Student: What is the target?

Tutor: A DUF2007 domain-containing protein from Bacteroidota, possibly just one domain of it. The site spans its N-terminus, several strands, and neighboring helices and loops.

Student: The target sequence is: MEDVKLVFTGSAIEASFIAEILEENGIPFILRDTLDESIIAGWASGSPEDSGLIYVENNDFAKADEVIKVYLSTR

The starting nanobody, with 126 residues, is: QVQLQESGGGLVQAGGSLRLSCAASGSTSTPLQDGWYRQAPGKEREFVAGIFQGGITNYADSVKGRFTISRDNAKNTVYLQMNSLKPEDTAVYYCAVEMPRRGRYYYPSGAEFDYWGQGTQVTVSS

This is the structural model for those sequences.
């Protein structure tokens, strides 16, 4: 099992766009929506602005971080 | 291959505190998410608290402000600090973990907990 590292925290919508960019760059990722878990698991609360999480494998972190920073600077 | 063991349950009077522990064995990887769930007799199992790798936490509204989830990565143990306990908190408490999966490269909707503990009884008397 590969260790992973958190590379992005933000809205679920923005995380979805970033996930598409990572896919286009051939970078595997794990995307989680902490508010979606609240709906499945019952009553839980979180901020929509930080409900989207993206993890990548440690070996991919530097490339993923760079790709994400370019996206955020040009959107 | 991951085994989870809860401890720290018991009988406590209303207004009291308990700290639950969940020790994991059989894996060297850090979980993607740890969670606590509870089930009272005749009721559906309900979410209590969760912690994601990186430190983001969430809580059921019924426990927010009274319960705190935390994790000690060195001990591979997740905790639930339960303060200001109420009789309505009486339940069997279960811990659960989600492990990163080999070969996954895009999101699933919702969380999937891979391993569950056997549960520990918490009873809050009035």
């Amino acid at each position: 099992m590969e260790d992973v590292k958190l590379v992005f925290t933000g809205s679920a919508i923005e995380a979805s766009f970033i996930a598409e960019i990572l896919e286009e760059n051939g970078i595997p990722f794990i995307l989680r929506d902490t508010l979606d878990e609240s709906i499945i698991a019952g009553w839980a609360s979180g901020s929509p602005e930080d409900s989207g999480l993206i993890y990548v494998e440690n070996n991919d972190f530097a490339k993923a971080d760079e790709v994400i920073k370019v996206y955020l600077s040009t959107r | 291959q991951v085994q989870l063991q809860e401890s720290g349950g018991g009988l406590v009077q209303a207004g009291g505190s308990l700290r639950l522990s969940c020790a994991a064995s059989g894996s060297t990887s850090t979980p993607l998410q740890d969670g606590w769930y509870r089930q009272a007799p005749g009721k559906e199992r309900e979410f209590v608290a969760g912690i994601f790798q990186g430190g983001i936490t969430n809580y059921a509204d019924s426990v927010k402000g009274r319960f705190t989830i935390s994790r000690d990565n060195a001990k591979n143990t997740v905790y639930l600090q339960m303060n200001s306990l109420k009789p309505e908190d009486t339940a069997v408490y279960y811990c659960a973990v989600e492990m990163p999966r080999r070969g996954r490269y895009y999101y699933p909707s919702g969380a999937e907990f891979d391993y569950w503990g056997q549960g520990t009884q918490v009873t809050v008397s009035s």

Tutor: Numbering runs sequentially along each chain, without an antibody scheme. All structures and binding effects here are computed, not observed. Each step is compared with the reference, the best design so far.

Student: Is S29L+Q33K+Y59W+P108I a gain or a loss? In CDR1, S29 grazes target M1 and D3, while Q33 has no steady partner. CDR2's Y59 bonds backbone to backbone with target S45, and CDR3's P108 rests on target R32.

Tutor: A predicted gain, giving a new reference. L29 packs against target M1 and D3. K33 forms a salt bridge with target E37, despite nearby R32, and W59's backbone bond shifts to target A44. I108 meets target I30 and bonds to L31's backbone, plausibly using the amide hydrogen that proline lacks. The credit is shared.

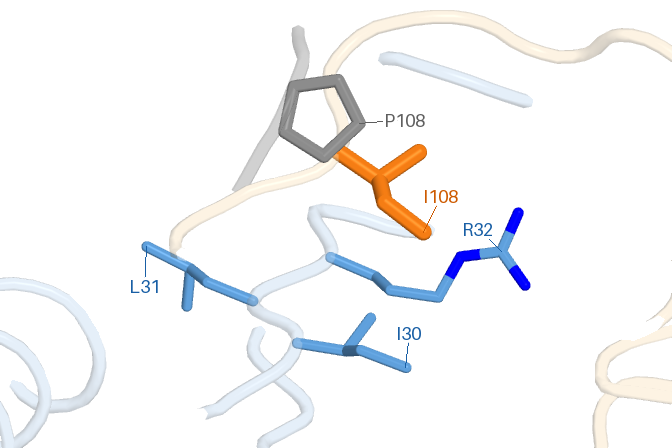
P108I beside target I30, L31 and R32, with the old side chain gray, the new one orange and target residues blue. These views use one predicted model apiece and draw its polar contacts as dashes; the text goes by what most predictions agree on, which may be fewer bonds.

Student: Should I prioritize L29I+A111V? L29 lies against target M1 and D3, and CDR3's A111 brushes target E37 and A41.

Tutor: No particular reason; predicted binding is about unchanged, so the reference stays. I29 adds target E2, V111 only grazes target R32, and binder T30 loses a hydrogen bond to target D3. These small changes may cancel.

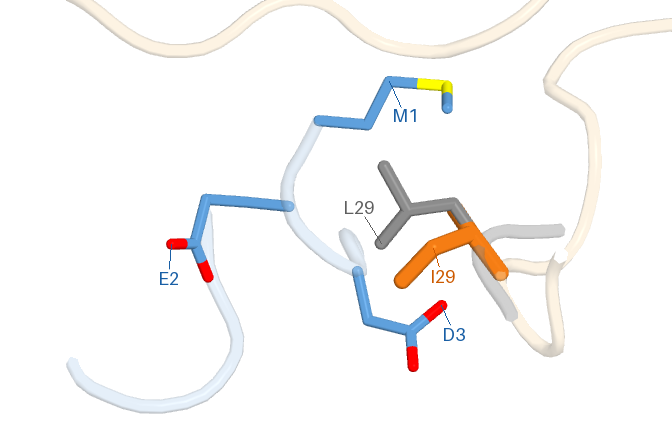
L29I with target M1, E2 and D3.

Student: Does L29G+I56D improve or worsen binding? L29 covers target M1 and D3, and CDR2's I56 touches target L53.

Tutor: It worsens predicted binding, and no reliable pose emerges. Glycine removes a packing side chain and aspartate puts charge beside a leucine; either could hurt.

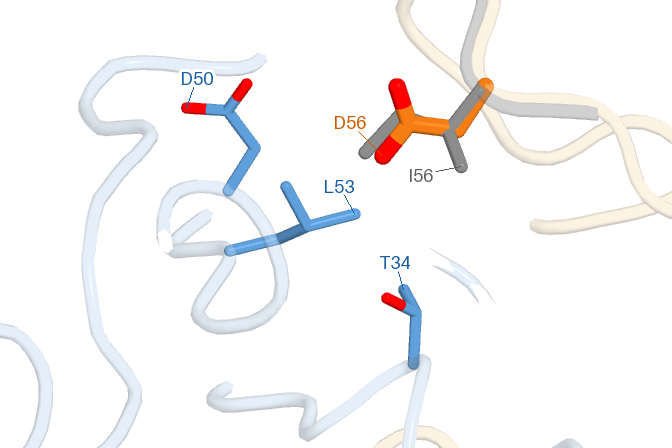
I56D laid onto the earlier pose, with target T34, D50 and L53.

Student: With F52Y+G54F+R101D+G103T, do we lose affinity? In CDR2, F52 contacts target R32, T34, E37 and W43, and G54 skims target L6. In CDR3, R101 skims target M1 and G103 has no steady contact.

Tutor: Yes, predicted affinity falls sharply, leaving the pose uncertain. Extra bulk might crowd CDR2, and replacing glycines might strain the loops, but no cause is isolated.

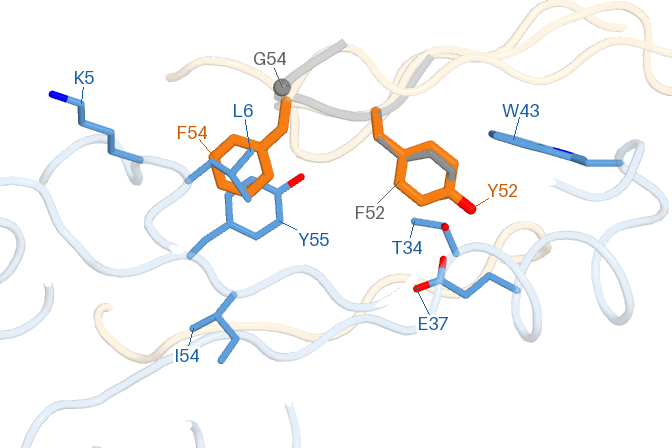
F52Y and G54F laid onto the earlier pose, near target L6, T34, E37 and W43.

Student: Is L32M+E98P a gain or a loss? CDR1's L32 touches target I30, and CDR3's E98 has a salt bridge to target R32.

Tutor: Seemingly a large loss, with no dependable model of the complex. Proline cannot make that salt bridge and may distort CDR3's base, though methionine could contribute.

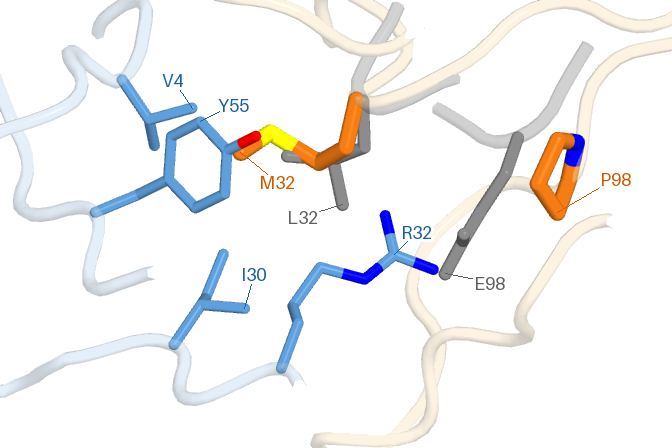
L32M and E98P laid onto the earlier pose, with target V4, I30, R32 and Y55.

Student: Should I prioritize Y107R+G110S in CDR3? Y107 leans on target L31, and G110 hardly reaches target E37.

Tutor: Yes, predicted binding rises, and this becomes the reference. R107 retains target L31, adds F29 and forms a salt bridge with E23, while S110 remains peripheral. Arginine's long stem and charged tip probably suit this mixed surface, although it is not tested alone.

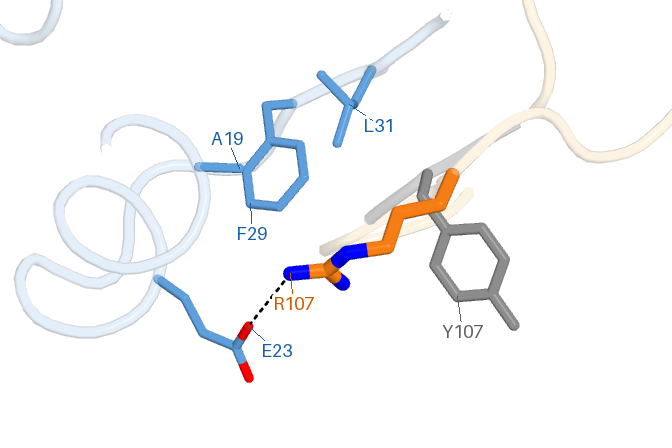
Y107R with target E23, F29 and L31.

Student: Does R104W+I108P, also in CDR3, improve or worsen binding? R104 hydrogen-bonds through its backbone to target F29. I108 does likewise to target L31 and packs against I30 and R32.

Tutor: It worsens it in the prediction. W104 keeps its bond and adds target G26 and P28, but P108 retains only target R32. Losing the backbone bond to target L31 is a plausible cause.

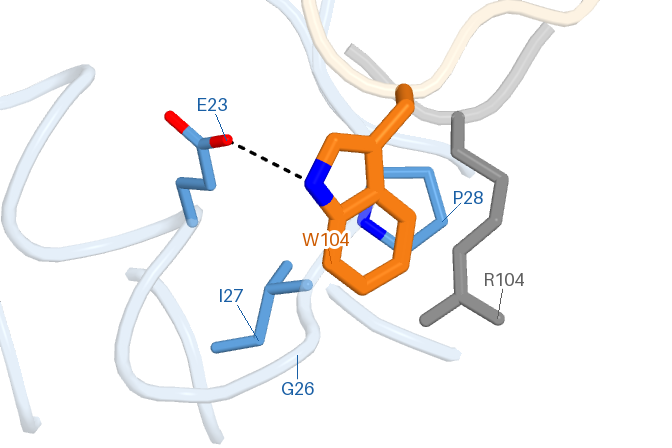
R104W with target G26, I27 and P28.

Student: With R102E+Y106F, do we lose affinity? In CDR3, R102 touches target M1, while Y106 rests on target I30 and makes backbone bonds to F29 and L31.

Tutor: No, predicted affinity is roughly kept, and so is the reference. Those contacts all survive, suggesting that Y106's hydroxyl and R102's charge matter little here.

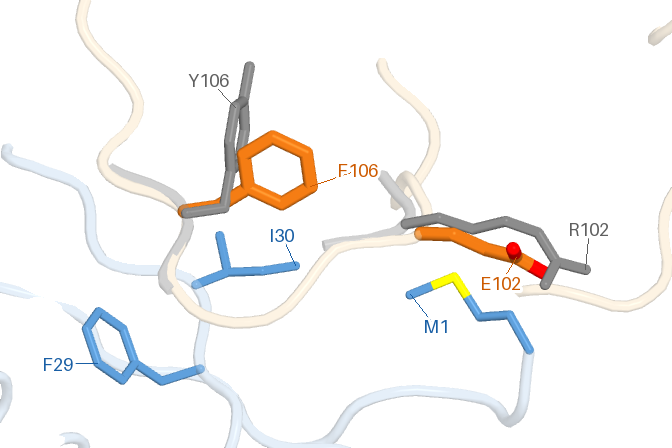
Y106F and R102E with target M1, F29 and I30.

Student: Is F52L+R102D a gain or a loss? F52 sits against target R32, T34 and W43, and R102 against target M1.

Tutor: A predicted loss. L52 no longer reaches target T34, and D102 lies near target E57. Reduced packing or local repulsion could be responsible, though glutamate at 102 is tolerated.

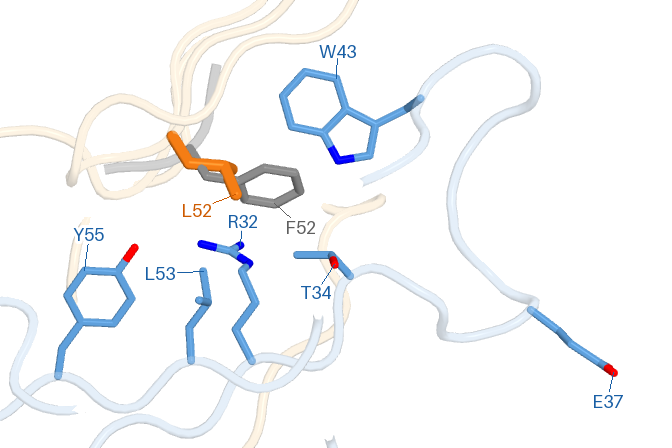
F52L with target R32, T34 and W43.

Student: Should I prioritize Y105R+R107Y? CDR3's Y105 covers target E23, P28 and F29. R107 pairs with target E23 and touches F29 and L31.

Tutor: No, predicted binding falls steeply. R105 only grazes target P28, Y107 keeps just L31, and binder R104 loses its backbone bond to target F29. Ring and charge apparently cannot trade places.

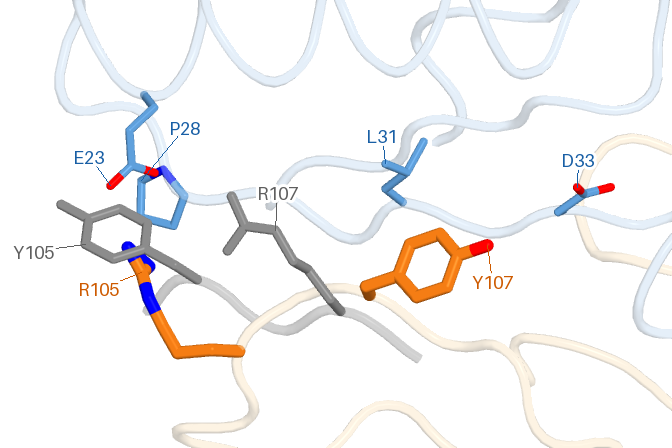
Y105R and R107Y, the old binder laid onto the new pose, with target E23, P28 and L31.

Student: Does L29F+G54R+E98D+Y105W improve or worsen binding? L29 meets target M1 and D3, G54 skims target L6, E98 pairs with target R32, and Y105 covers target E23, P28 and F29.

Tutor: It greatly worsens predicted binding, and the placement is unreliable. Aspartate may be too short for the salt bridge, or the larger side chains may not fit.

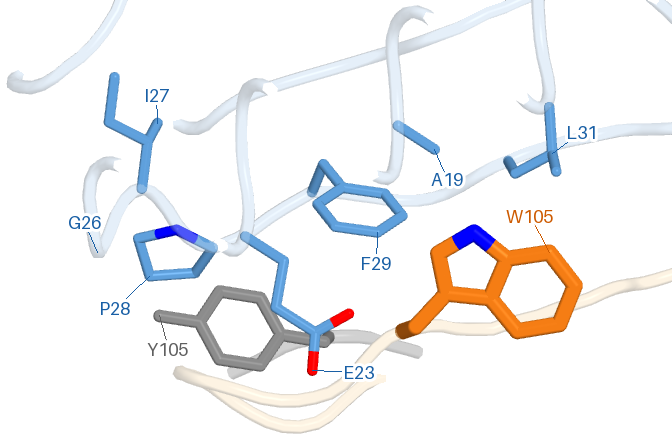
Y105W with target E23, P28 and F29.

Student: With N58V+R104W, do we lose affinity? CDR2's N58 hydrogen-bonds to target S38 and touches W43. R104 has its backbone bond to target F29.

Tutor: No, we gain a great deal in the prediction, and this is the new reference. V58 nestles against target W43, A44 and S45, while W104 keeps its bond and adds target P28. Nonpolar packing likely suits both patches. W104 also appears in the unfavorable pairing with I108P, so its own contribution is unclear.

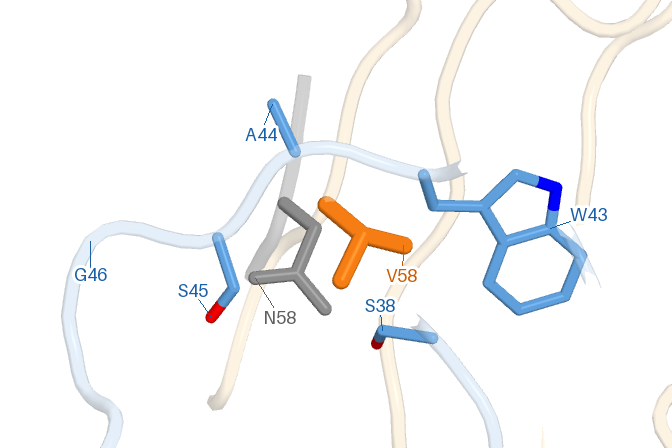
N58V with target S38, W43, A44 and S45.

Student: Is T30M+F52R+R101G+R107V a gain or a loss? CDR1's T30 hydrogen-bonds to target D3, and F52 contacts target R32, T34 and E37. R101 grazes target M1, and R107 now rests on target L31 alone.

Tutor: Seemingly a heavy loss, without a trustworthy pose. Methionine lacks threonine's hydroxyl, and R52 would bring positive charge near target R32, but these are only candidate explanations.

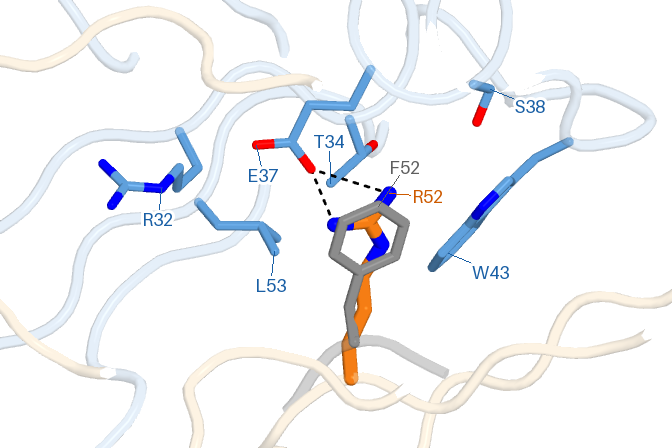
F52R with target R32, T34 and E37.

Student: Should I prioritize F52L+A111I? F52 has those same partners, and A111 now packs against target E37 and W43.

Tutor: No, predicted binding drops sharply, and no convincing pose remains. Leucine may underfill the ring's space, while isoleucine may crowd target W43.

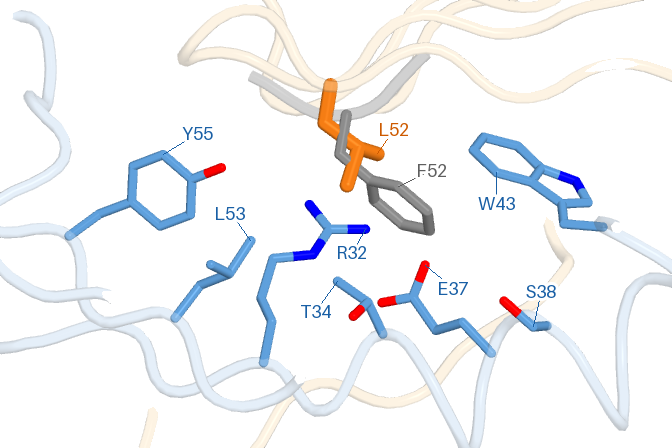
F52L with target R32, T34, E37 and W43.

Student: Does V58T+Y106R+I108K+F113Y improve or worsen binding? V58 covers target W43 through S45. Y106 and I108 touch target I30 and bond to its strand's backbone, and CDR3's F113 touches target W43.

Tutor: It worsens predicted binding considerably. T58 keeps only target A44, R106 grazes L31, K108 keeps only R32, and Y113 loses W43. The strand pairing disappears, perhaps because polar replacements fit these nonpolar surfaces poorly.

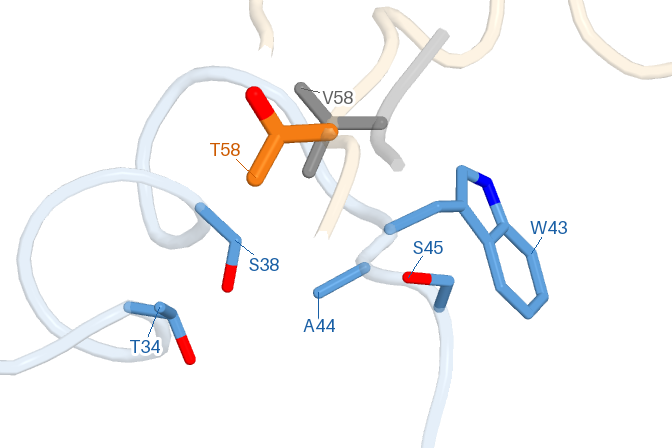
V58T with target W43, A44 and S45.

Student: With G54D+Y105D, do we lose affinity? G54 skims target L6, and Y105 lies against target E23 and F29.

Tutor: Yes, predicted affinity falls a long way, with no credible pose. D105 would replace a ring with negative charge beside target E23, and position 54 may need glycine's flexibility.

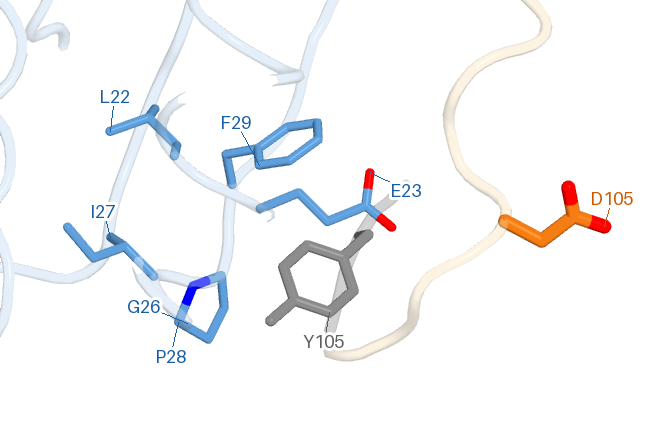
Y105D laid onto the earlier pose, with target E23, P28 and F29.

Student: Which design comes out best?

Tutor: The one carrying S29L+Q33K+N58V+Y59W+R104W+Y107R+P108I+G110S. It is predicted to bind far better than the start, with a confidently modelled interface.

Its sequence is: QVQLQESGGGLVQAGGSLRLSCAASGSTLTPLKDGWYRQAPGKEREFVAGIFQGGITVWADSVKGRFTISRDNAKNTVYLQMNSLKPEDTAVYYCAVEMPRRGWYYRISSAEFDYWGQGTQVTVSS

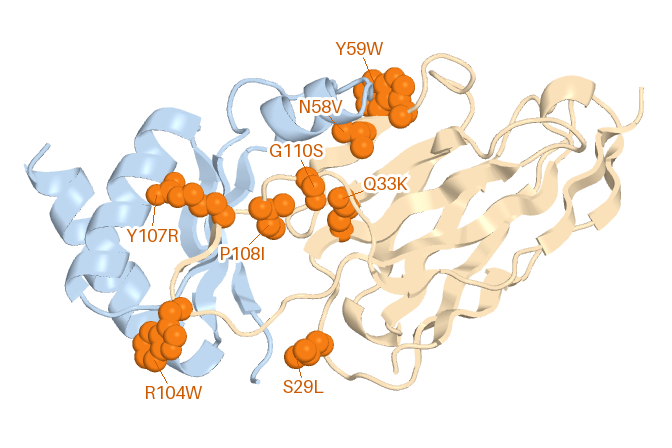
The final complex, with the target pale blue, the binder pale orange and side chains changed from the start as orange spheres.

Student: So what does this target want from a binder?

Tutor: The predictions favor CDR3 backbone pairing with target F29 and L31 through binder positions 104, 106 and 108, supported by aromatic rings at 105 and 106 and isoleucine at 108. They favor nonpolar V58 and F113 against target W43, F52 against target R32 and T34, and L29 and T30 beside target D3. Binder E98 and K33 complement target R32 and E37. R107 is favored too, although its salt bridge is absent from the final model.

They disfavor proline at 98 or 108, charge at 56, 105, 106 or 108, and replacing F52 or G54. Since substitutions always come in groups, each single-position preference remains an inference.